A surface built largely of alanine, proline, methionine and other nonpolar residues offers few hydrogen bonds to steer a partner, so a binder has to hold it mainly by matching its shape. That is the problem at this site on YdfG, an NADP-dependent 3-hydroxy acid dehydrogenase from Pseudomonadota.

The target sequence: MSAVTPRPTASSLQDQVIVVTGGSKGIGLATAAELVARGARVALLARDQARLDEALASLPQGRAIAVRADVSRRGDIDAALSQVAAAYGRIDGIINNAGFQFARRIELMPEDEVRRIVDLNFLSVLFCCQSAIPHLRRAGGGRIVNVSSATVRNDNEFSHLAVYSASKAAVEQLSRELRHELKPDGIMVTVFSPGAVATGSIANFDPAAAAEAMQDWLTKGAQWDGVTQPEVIGRAIASCFELPPGVAVEFMEVRPNMPMPKMLESDLGRQAAA

The starting design, a 72-residue minibinder: LSEEIKKENERLQKKFRDRSTKAIEKYLPDDPEAKEFFYEFVEELLKLFQGWSEEDQEFLFEIVKILVEAAR

Here is the predicted structure of the unmutated complex.
């Protein structure tokens, strides 16, 4: 852990009300913690109540609330944002971080994995934007941050992520259109593109599919430059909110740049003649 | 020569499995679902990678360790 920024002297987000989807763990929770450290009031949205309770307990009292919502369902989102507005009196921003990833060969990906990726990565962002816009207008403007992925712009690094990458590319295109459309409302729209982040999400994969993807990544495509800690990503996302009204970070990509010193080129399987 | 390569491969696979098992137990002692995933993931990696070198063993273990720590 290498964060050295003095937090008590930088209340740059004092009393801004910011909603974070996927806020109970990983990047979402790390971002919420950083926003709170900068003076914001945060609403954590996630599906799992027990994880929300743990996340809320890890944050300073009185600076966050947790609202259970399945952001793939528009009605859940509407109800959740109404709750946040009732509790805090306004909404100044939303970070659409909820997402889901499966690594699998395209012809082998089951329909339910495909649908889950599209629902959570793209439709949830669309629905959250639709629901948040009236609240942001009532506040006199605000910020939307849509979390994408470095796989969109760096398509030669990772295989087995085609549906995931396509869903994130759709988020980027949606964001570009919304940026133009919402400009008269004073609503700034940011695409935030993280690279590899140490979130533990691989444990949600099928182990065999994860191993196949890993083999391909290590032997044919992507170079392994390490992972970024969620706290570092959280700091970067929080900084997108620190520009004055009327100024937007339109795109920010943050990737690891820590090539492993022990990594040696290997022709794994070169000696397996049979 | 072929027998020497086979023995070295088996030695390195055992080393990788043993180190990975220790990391899984060290970092995930109270998470049986994550442990089950990583035990199976390690075995799948062992099936897919052949012709191990010492460098491959070190590299793959380092990756497994990073992933296991992240799942903590």
């Amino acid at each position: 852990m290498s964060a050295v920024t003095p937090r008590p002297t930088a209340s740059s987000l004092q009393d801004q009300v910011i909603v974070v989807t996927g806020g109970s763990k990983g990047i979402g929770l790390a971002t919420a913690a950083e926003l709170v450290a900068r003076g914001a009031r945060v609403a954590l949205l996630a599906r799992d109540q027990a994880r929300l309770d743990e996340a809320l307990a890890s944050l300073p009292q009185g600076r966050a609330i947790a609202v259970r919502a399945d952001v793939s369902r528009r009605g859940d989102i509407d109800a959740a944002l109404s709750q946040v507005a009732a509790a805090y009196g306004r909404i100044d921003g939303i970070i659409n971080n909820a997402g889901f990833q499966f690594a699998r060969r395209i012809e082998l990906m089951p329909e339910d994995e495909v649908r889950r990726i599209v629902d959570l990565n793209f439709l949830s962002v669309l629905f959250c934007c639709q629901s948040a816009i009236p609240h942001l207008r009532r506040a006199g403007g605000g910020r939307i941050v849509n979390v994408s992925s470095a796989t969109v712009r760096n398509d030669n690094e990772f295989s087995h992520l085609a549906v995931y990458s396509a869903s994130k590319a759709a988020v980027e295109q949606l964001s570009r259109e919304l940026r133009h459309e919402l400009k008269p409302d004073g609503i700034m729209v940011t695409v935030f593109s993280p690279g590899a982040v140490a979130t533990g999400s691989i444990a949600n994969f099928d182990p065999a599919a994860a191993a196949e993807a890993m083999q391909d990544w290590l032997t044919k495509g992507a170079q392994w430059d390490g992972v970024t800690q969620p706290e570092v990503i959280g700091r970067a996302i929080a900084s997108c909110f620190e520009l004055p009204p009327g100024v937007a970070v339109e795109f920010m990509e943050v990737r690891p740049n820590m090539p492993m010193p022990k990594m040696l080129e290997s022709d794994l399987g070169r000696q397996a003649a049979a | 020569l072929s027998e020497e390569i086979k023995k070295e491969n088996e030695r390195l696979q055992k080393k990788f499995r043993d180190r990975s098992t220790k990391a899984i137990e060290k970092y995930l002692p109270d998470d049986p679902e994550a442990k089950e995933f990583f035990y199976e993931f390690v075995e799948e990696l062992l099936k897919l990678f052949q012709g191990w070198s010492e460098e491959d063993q070190e590299f793959l273990f380092e990756i497994v360790k990073i992933l296991v720590e992240a799942a903590r």

Binder helix 2 lies along the target from I202 to Q215, while helix 3 reaches target residues including A198, M214, L218, W224 and M260. Every structure and outcome here is computed, and no binding has been measured. Each mutant is compared with its parent, the best design up to that point.

The first mutant combines F to I at position 37, I to L at position 66 and A to D at position 70. In the parent, F37 rests against target I202, A203, F205, P207 and A210, I66 meets V227 and M260, and A70 touches A198 and shares a backbone hydrogen bond with G200. The replacements appear to impair predicted binding. The mutant cannot be placed reliably on the target. Losing the ring or putting a charge against the target loop could be responsible, but the effects are not separable.

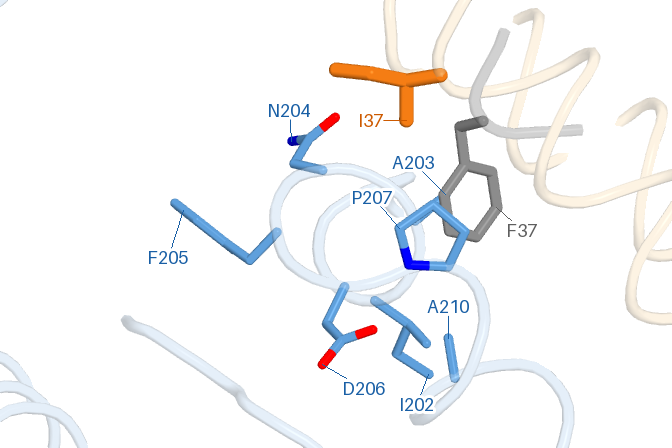
F to I at position 37, with the old side chain gray, the new one orange and target residues, including I202, F205 and P207, blue. Dashes in these pictures mark polar contacts in a single prediction; the description keeps to bonds found in a majority of the models.

Next come F to Y at position 41 and L to G at position 45. Binder F41 touches target I202, A210 and A211, and L45 touches A211 and M214. As a variant of the parent, this is predicted to be a weaker binder. No dependable binding geometry emerges. Glycine removes packing and tends to loosen helices, and the tyrosine hydroxyl may lack a partner.

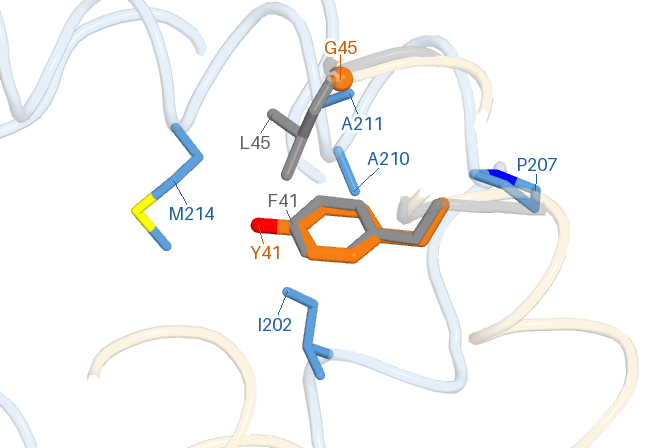
F to Y at position 41 and L to G at position 45, near target I202, A211 and M214.

Another mutant carries E to M at position 40, L to V at position 45 and A to H at position 71. Binder E40 lies on target P207, L45 on A211 and M214, and A71 only grazes G200. Given these replacements, the mutant is expected to fall short of the parent. Its placement is uncertain. Valine, shorter than leucine and less suited to a helix, is one possible cause.

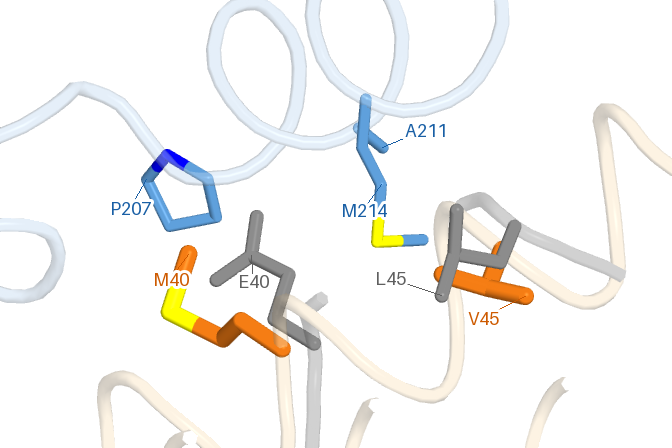
L to V at position 45 and E to M at position 40, with target P207, A211 and M214.

L to M at position 1 is paired with E to A at position 44. Binder L1 has no lasting target contact, whereas E44 leans on target A208. The modelled interface is plausibly much less stable, with no clear binding arrangement. Location makes position 44 the likelier cause, although the pairing leaves this unproven.

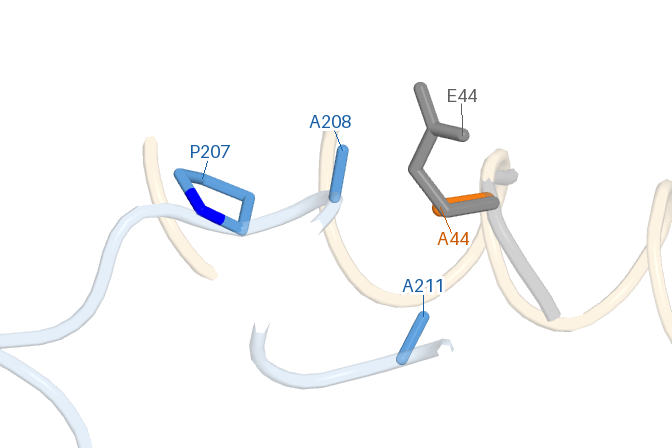
E to A at position 44, beside target P207, A208 and A211.

L to R at position 45 changes only the leucine that covers target A211 and M214. When it is applied, computed contact with the target should weaken sharply. The binder no longer has a trustworthy position. This nonpolar patch probably suits the shape of leucine and cannot compensate for burying a charge.

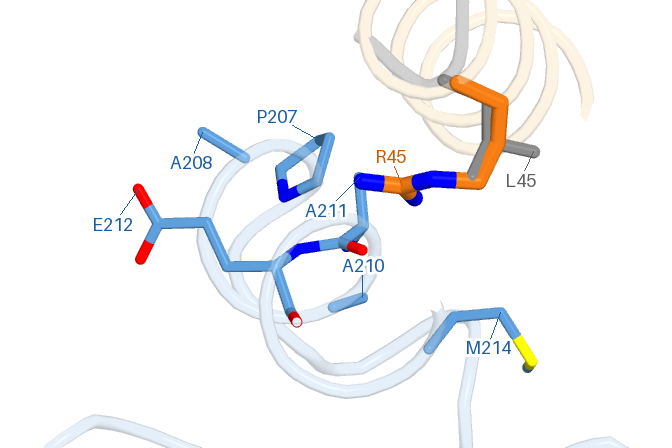
L to R at position 45, laid onto the parent's pose near target A211 and M214.

F to L at position 37, F to V at position 41 and L to M at position 45 come together. Both rings touch target I202 and A210, and the leucine touches A211 and M214. The combination appears to impair predicted binding severely, and the new contacts cannot be assigned. All the new side chains are nonpolar, which suggests that helix 2 needs particular sizes and shapes as well as hydrophobicity.

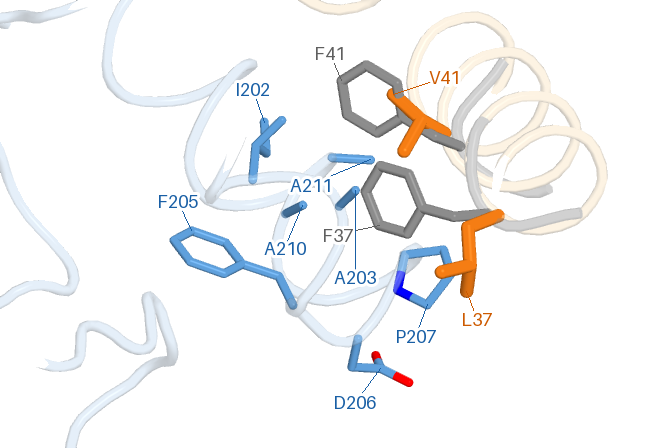
F to L at position 37 and F to V at position 41, overlaid on the parent's pose near target I202, P207 and A210.

E to A at position 44 returns alongside F to Q at position 59. Binder E44 contacts target A208, and F59 contacts L218, M260 and M263. Given this pair, the mutant is expected to bind far less well than the parent. It has no reliable docking position. An amide may fit poorly among methionines, but the alanine shared with an earlier large loss could be enough.

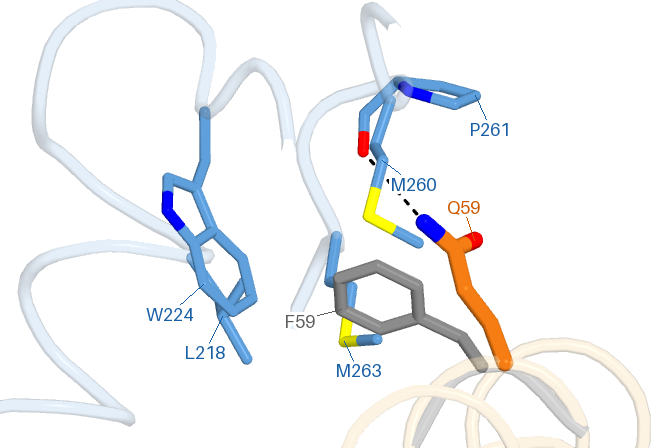
F to Q at position 59, among target L218, W224, M260 and M263.

E to I at position 69 alters a helix 3 residue with no persistent target contact. The modelled interface after this replacement is plausibly far more stable, and the mutant becomes the parent. I69 makes no steady contact either. Elsewhere, binder W52 gains target T219, M263 and S266, while F49 loses L268 and I66 loses M260. Direct contacts do not explain the gain, which may arise from how helix 3 folds or sits.

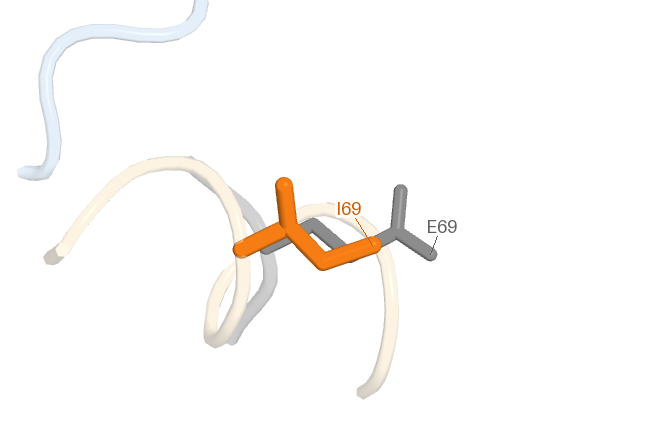
E to I at position 69, with no target residue near enough to draw.

L to D at position 60 replaces a leucine that just brushes target L218 and M263. As a variant of the new parent, it is predicted to be a much weaker binder. D60 forms a salt bridge with target R270, but the binder shifts, with F37 leaving target A210 and W52 leaving T219 and M263. The ion pair and the contacts gained elsewhere apparently do not repay the disturbed packing.

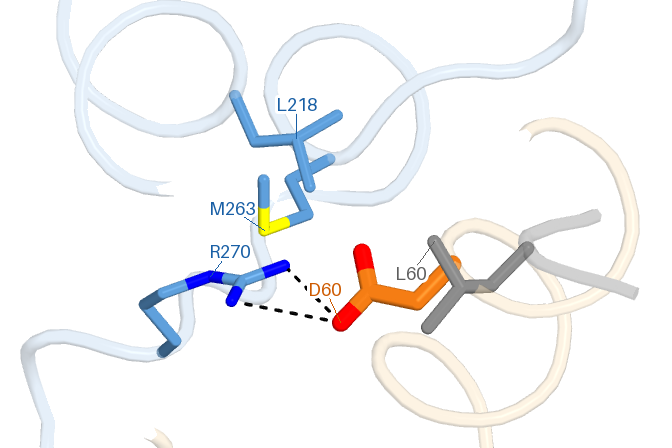
L to D at position 60, with target L218, M263 and R270.

D to A at position 56 trims a side chain resting on target M263. When it is applied, predicted binding should persist about unchanged, so the parent stays. A56 scarcely reaches M263, and binder W52 trades target T219 and S266 for L268. The aspartate seems to contribute little overall.

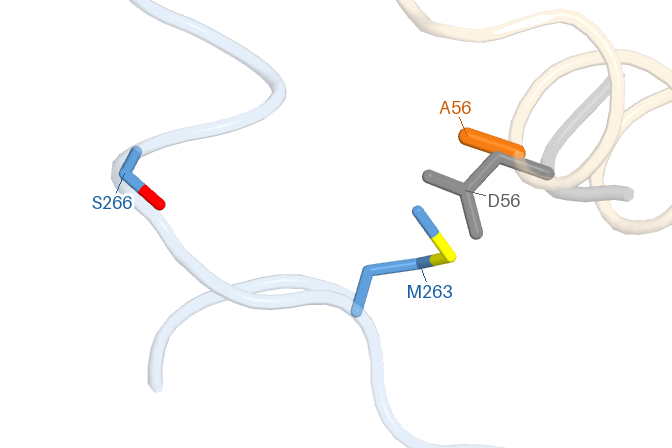
D to A at position 56, near target M263 and S266.

W to F at position 52 shrinks a binder loop residue that touches target T219, M263, S266 and R270. It appears to have essentially no effect on predicted binding and is not kept. F52 retains T219 and M263 and picks up L264 and E265. The backbone of binder G51 gains a hydrogen bond to target S266, while F59 loses L218. These exchanges may roughly cancel.

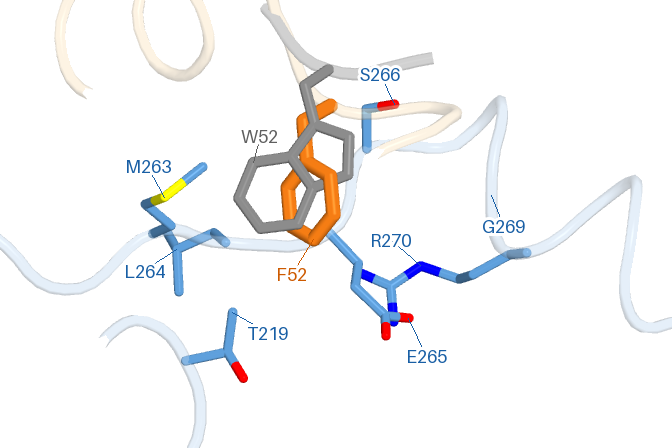
W to F at position 52, with target T219, M263, L264, E265 and S266.

L to M at position 1 now accompanies F to L at position 59. Binder L1 has no steady partner, while F59 lies against target L218, M260, P261 and M263. Given both replacements, the mutant is expected to surpass the parent in binding, and both are carried forward. M1 stays free, and L59 keeps all the ring's partners except L218. Leucine may sit more comfortably by the methionines, though neither replacement is tested alone.

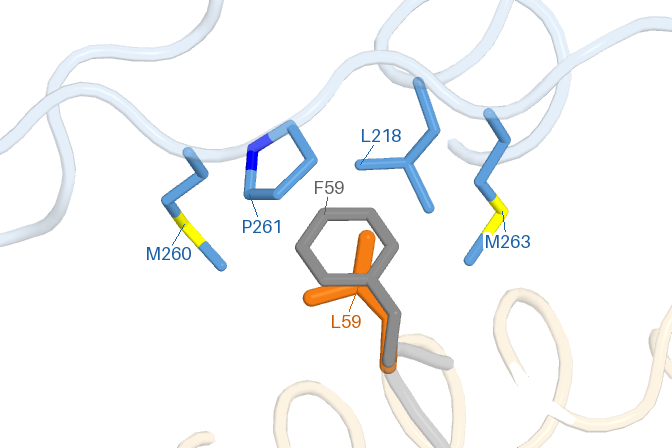
F to L at position 59, with target L218, M260, P261 and M263.

F to L at position 37 is combined with I to M at position 63. Binder F37 spans target I202, A203, F205, P207 and A210, and I63 touches M214, L218 and M260. The computed interface is plausibly far less stable. L37 keeps only A203 and P207, and M63 exchanges M214 and L218 for W224. Lost nonpolar packing on either helix could account for the drop.

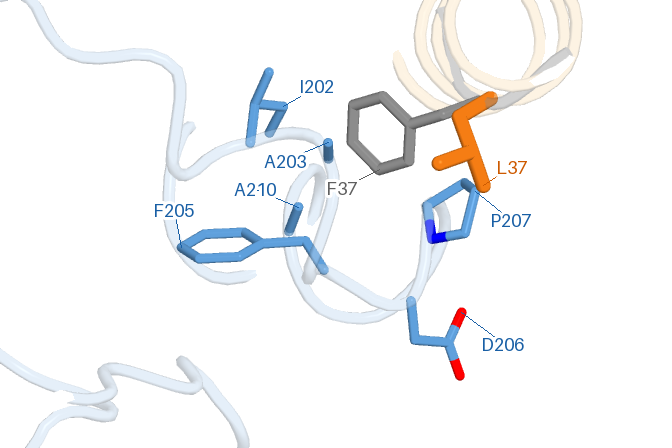
F to L at position 37, with target I202, A203, F205, P207 and A210.

Another pair is L to T at position 48 and A to W at position 70. Binder L48 touches target A211 and Q215, A70 touches A198, and their backbones hydrogen-bond to Q215 and G200 respectively. When both are applied, modelled contact with the target should weaken greatly. Those interactions survive and W70 adds V227 and Q229, but binder L45 loses M214. The contacts hardly explain so large a loss; tryptophan's bulk or threonine's low helix propensity may contribute.

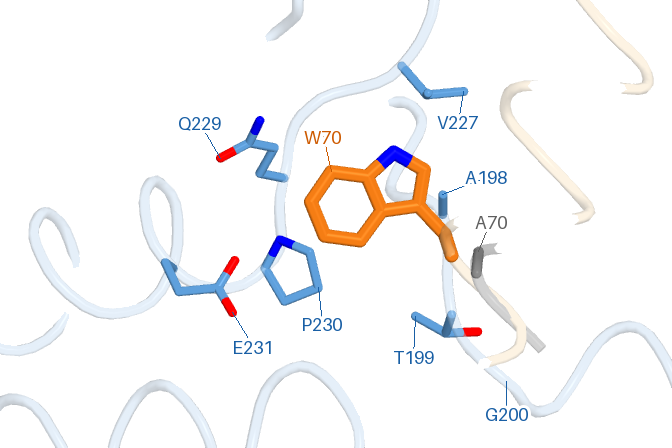
A to W at position 70, near target A198, G200, V227 and Q229.

D to N at position 30, E to K at position 36 and W to I at position 52 are made together. Neither acidic residue has a lasting target contact, while W52 touches target T219 and M263. The set appears to improve predicted binding and becomes the parent. N30 and K36 remain outside the interface, I52 only skims target L268 and Q271, and binder I66 gains V227. Reduced negative charge or a less crowded loop might help, but the credit cannot be assigned.

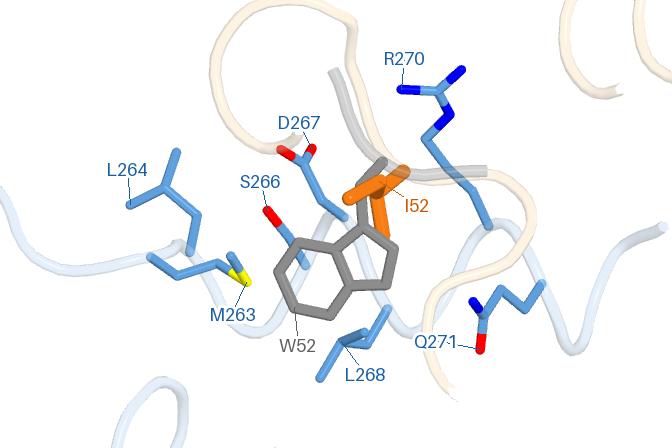
W to I at position 52, with target M263, L268 and Q271.

F to L at position 37 is then made alone, replacing the ring that covers target I202, A203, F205, P207 and A210. As a variant of the parent, it is predicted to be a far weaker binder. L37 holds only P207, although binder E44 gains P207 and F49 gains L218. Leucine probably cannot span the broad patch that the ring covers, which fits the losses in every earlier mutant lacking F37.

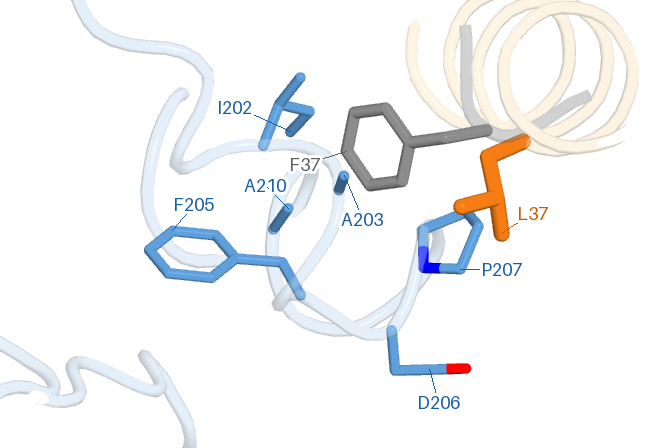
F to L at position 37, facing target I202, F205, P207 and A210.

The best design overall, predicted to bind far better than the start and with a confidently modelled interface, carries M1, N30, K36, I52, L59 and I69: MSEEIKKENERLQKKFRDRSTKAIEKYLPNDPEAKKFFYEFVEELLKLFQGISEEDQELLFEIVKILVIAAR

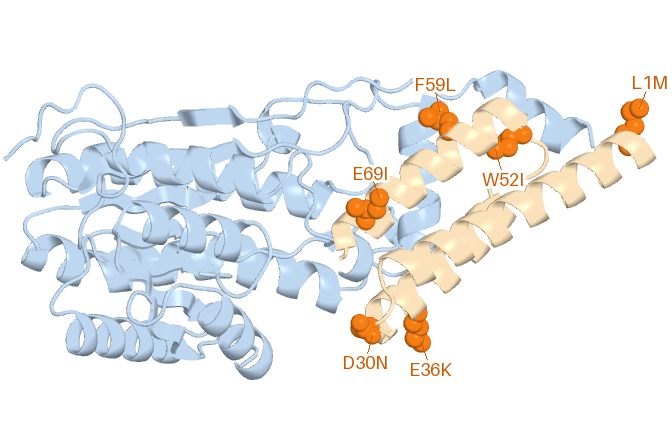
The final complex, with the target pale blue, the binder pale orange and side chains that differ from the start as orange spheres.

The predictions favor a closely fitted nonpolar face across binder helices 2 and 3. The clearest requirements are phenylalanine at 37, over the target stretch from I202 to A210, and leucine at 45, against A211 and M214. Binder F38, F41, E44 and L48 extend that face, though none is tested alone. On helix 3, aliphatic L59, I63, I66 and L67 cover target residues including M260, M214, V227 and I202, and a small A70 sits at the backbone hydrogen bond to G200. Positions 52 and 56 tolerate smaller side chains, and isoleucine is strongly favored over glutamate at 69 despite making no steady contact. The predictions argue against smaller aliphatic residues at 37, arginine at 45 and aspartate at 60, even with its salt bridge. Less conclusively, they also discourage alanine at 44 and bulk or charge at 70.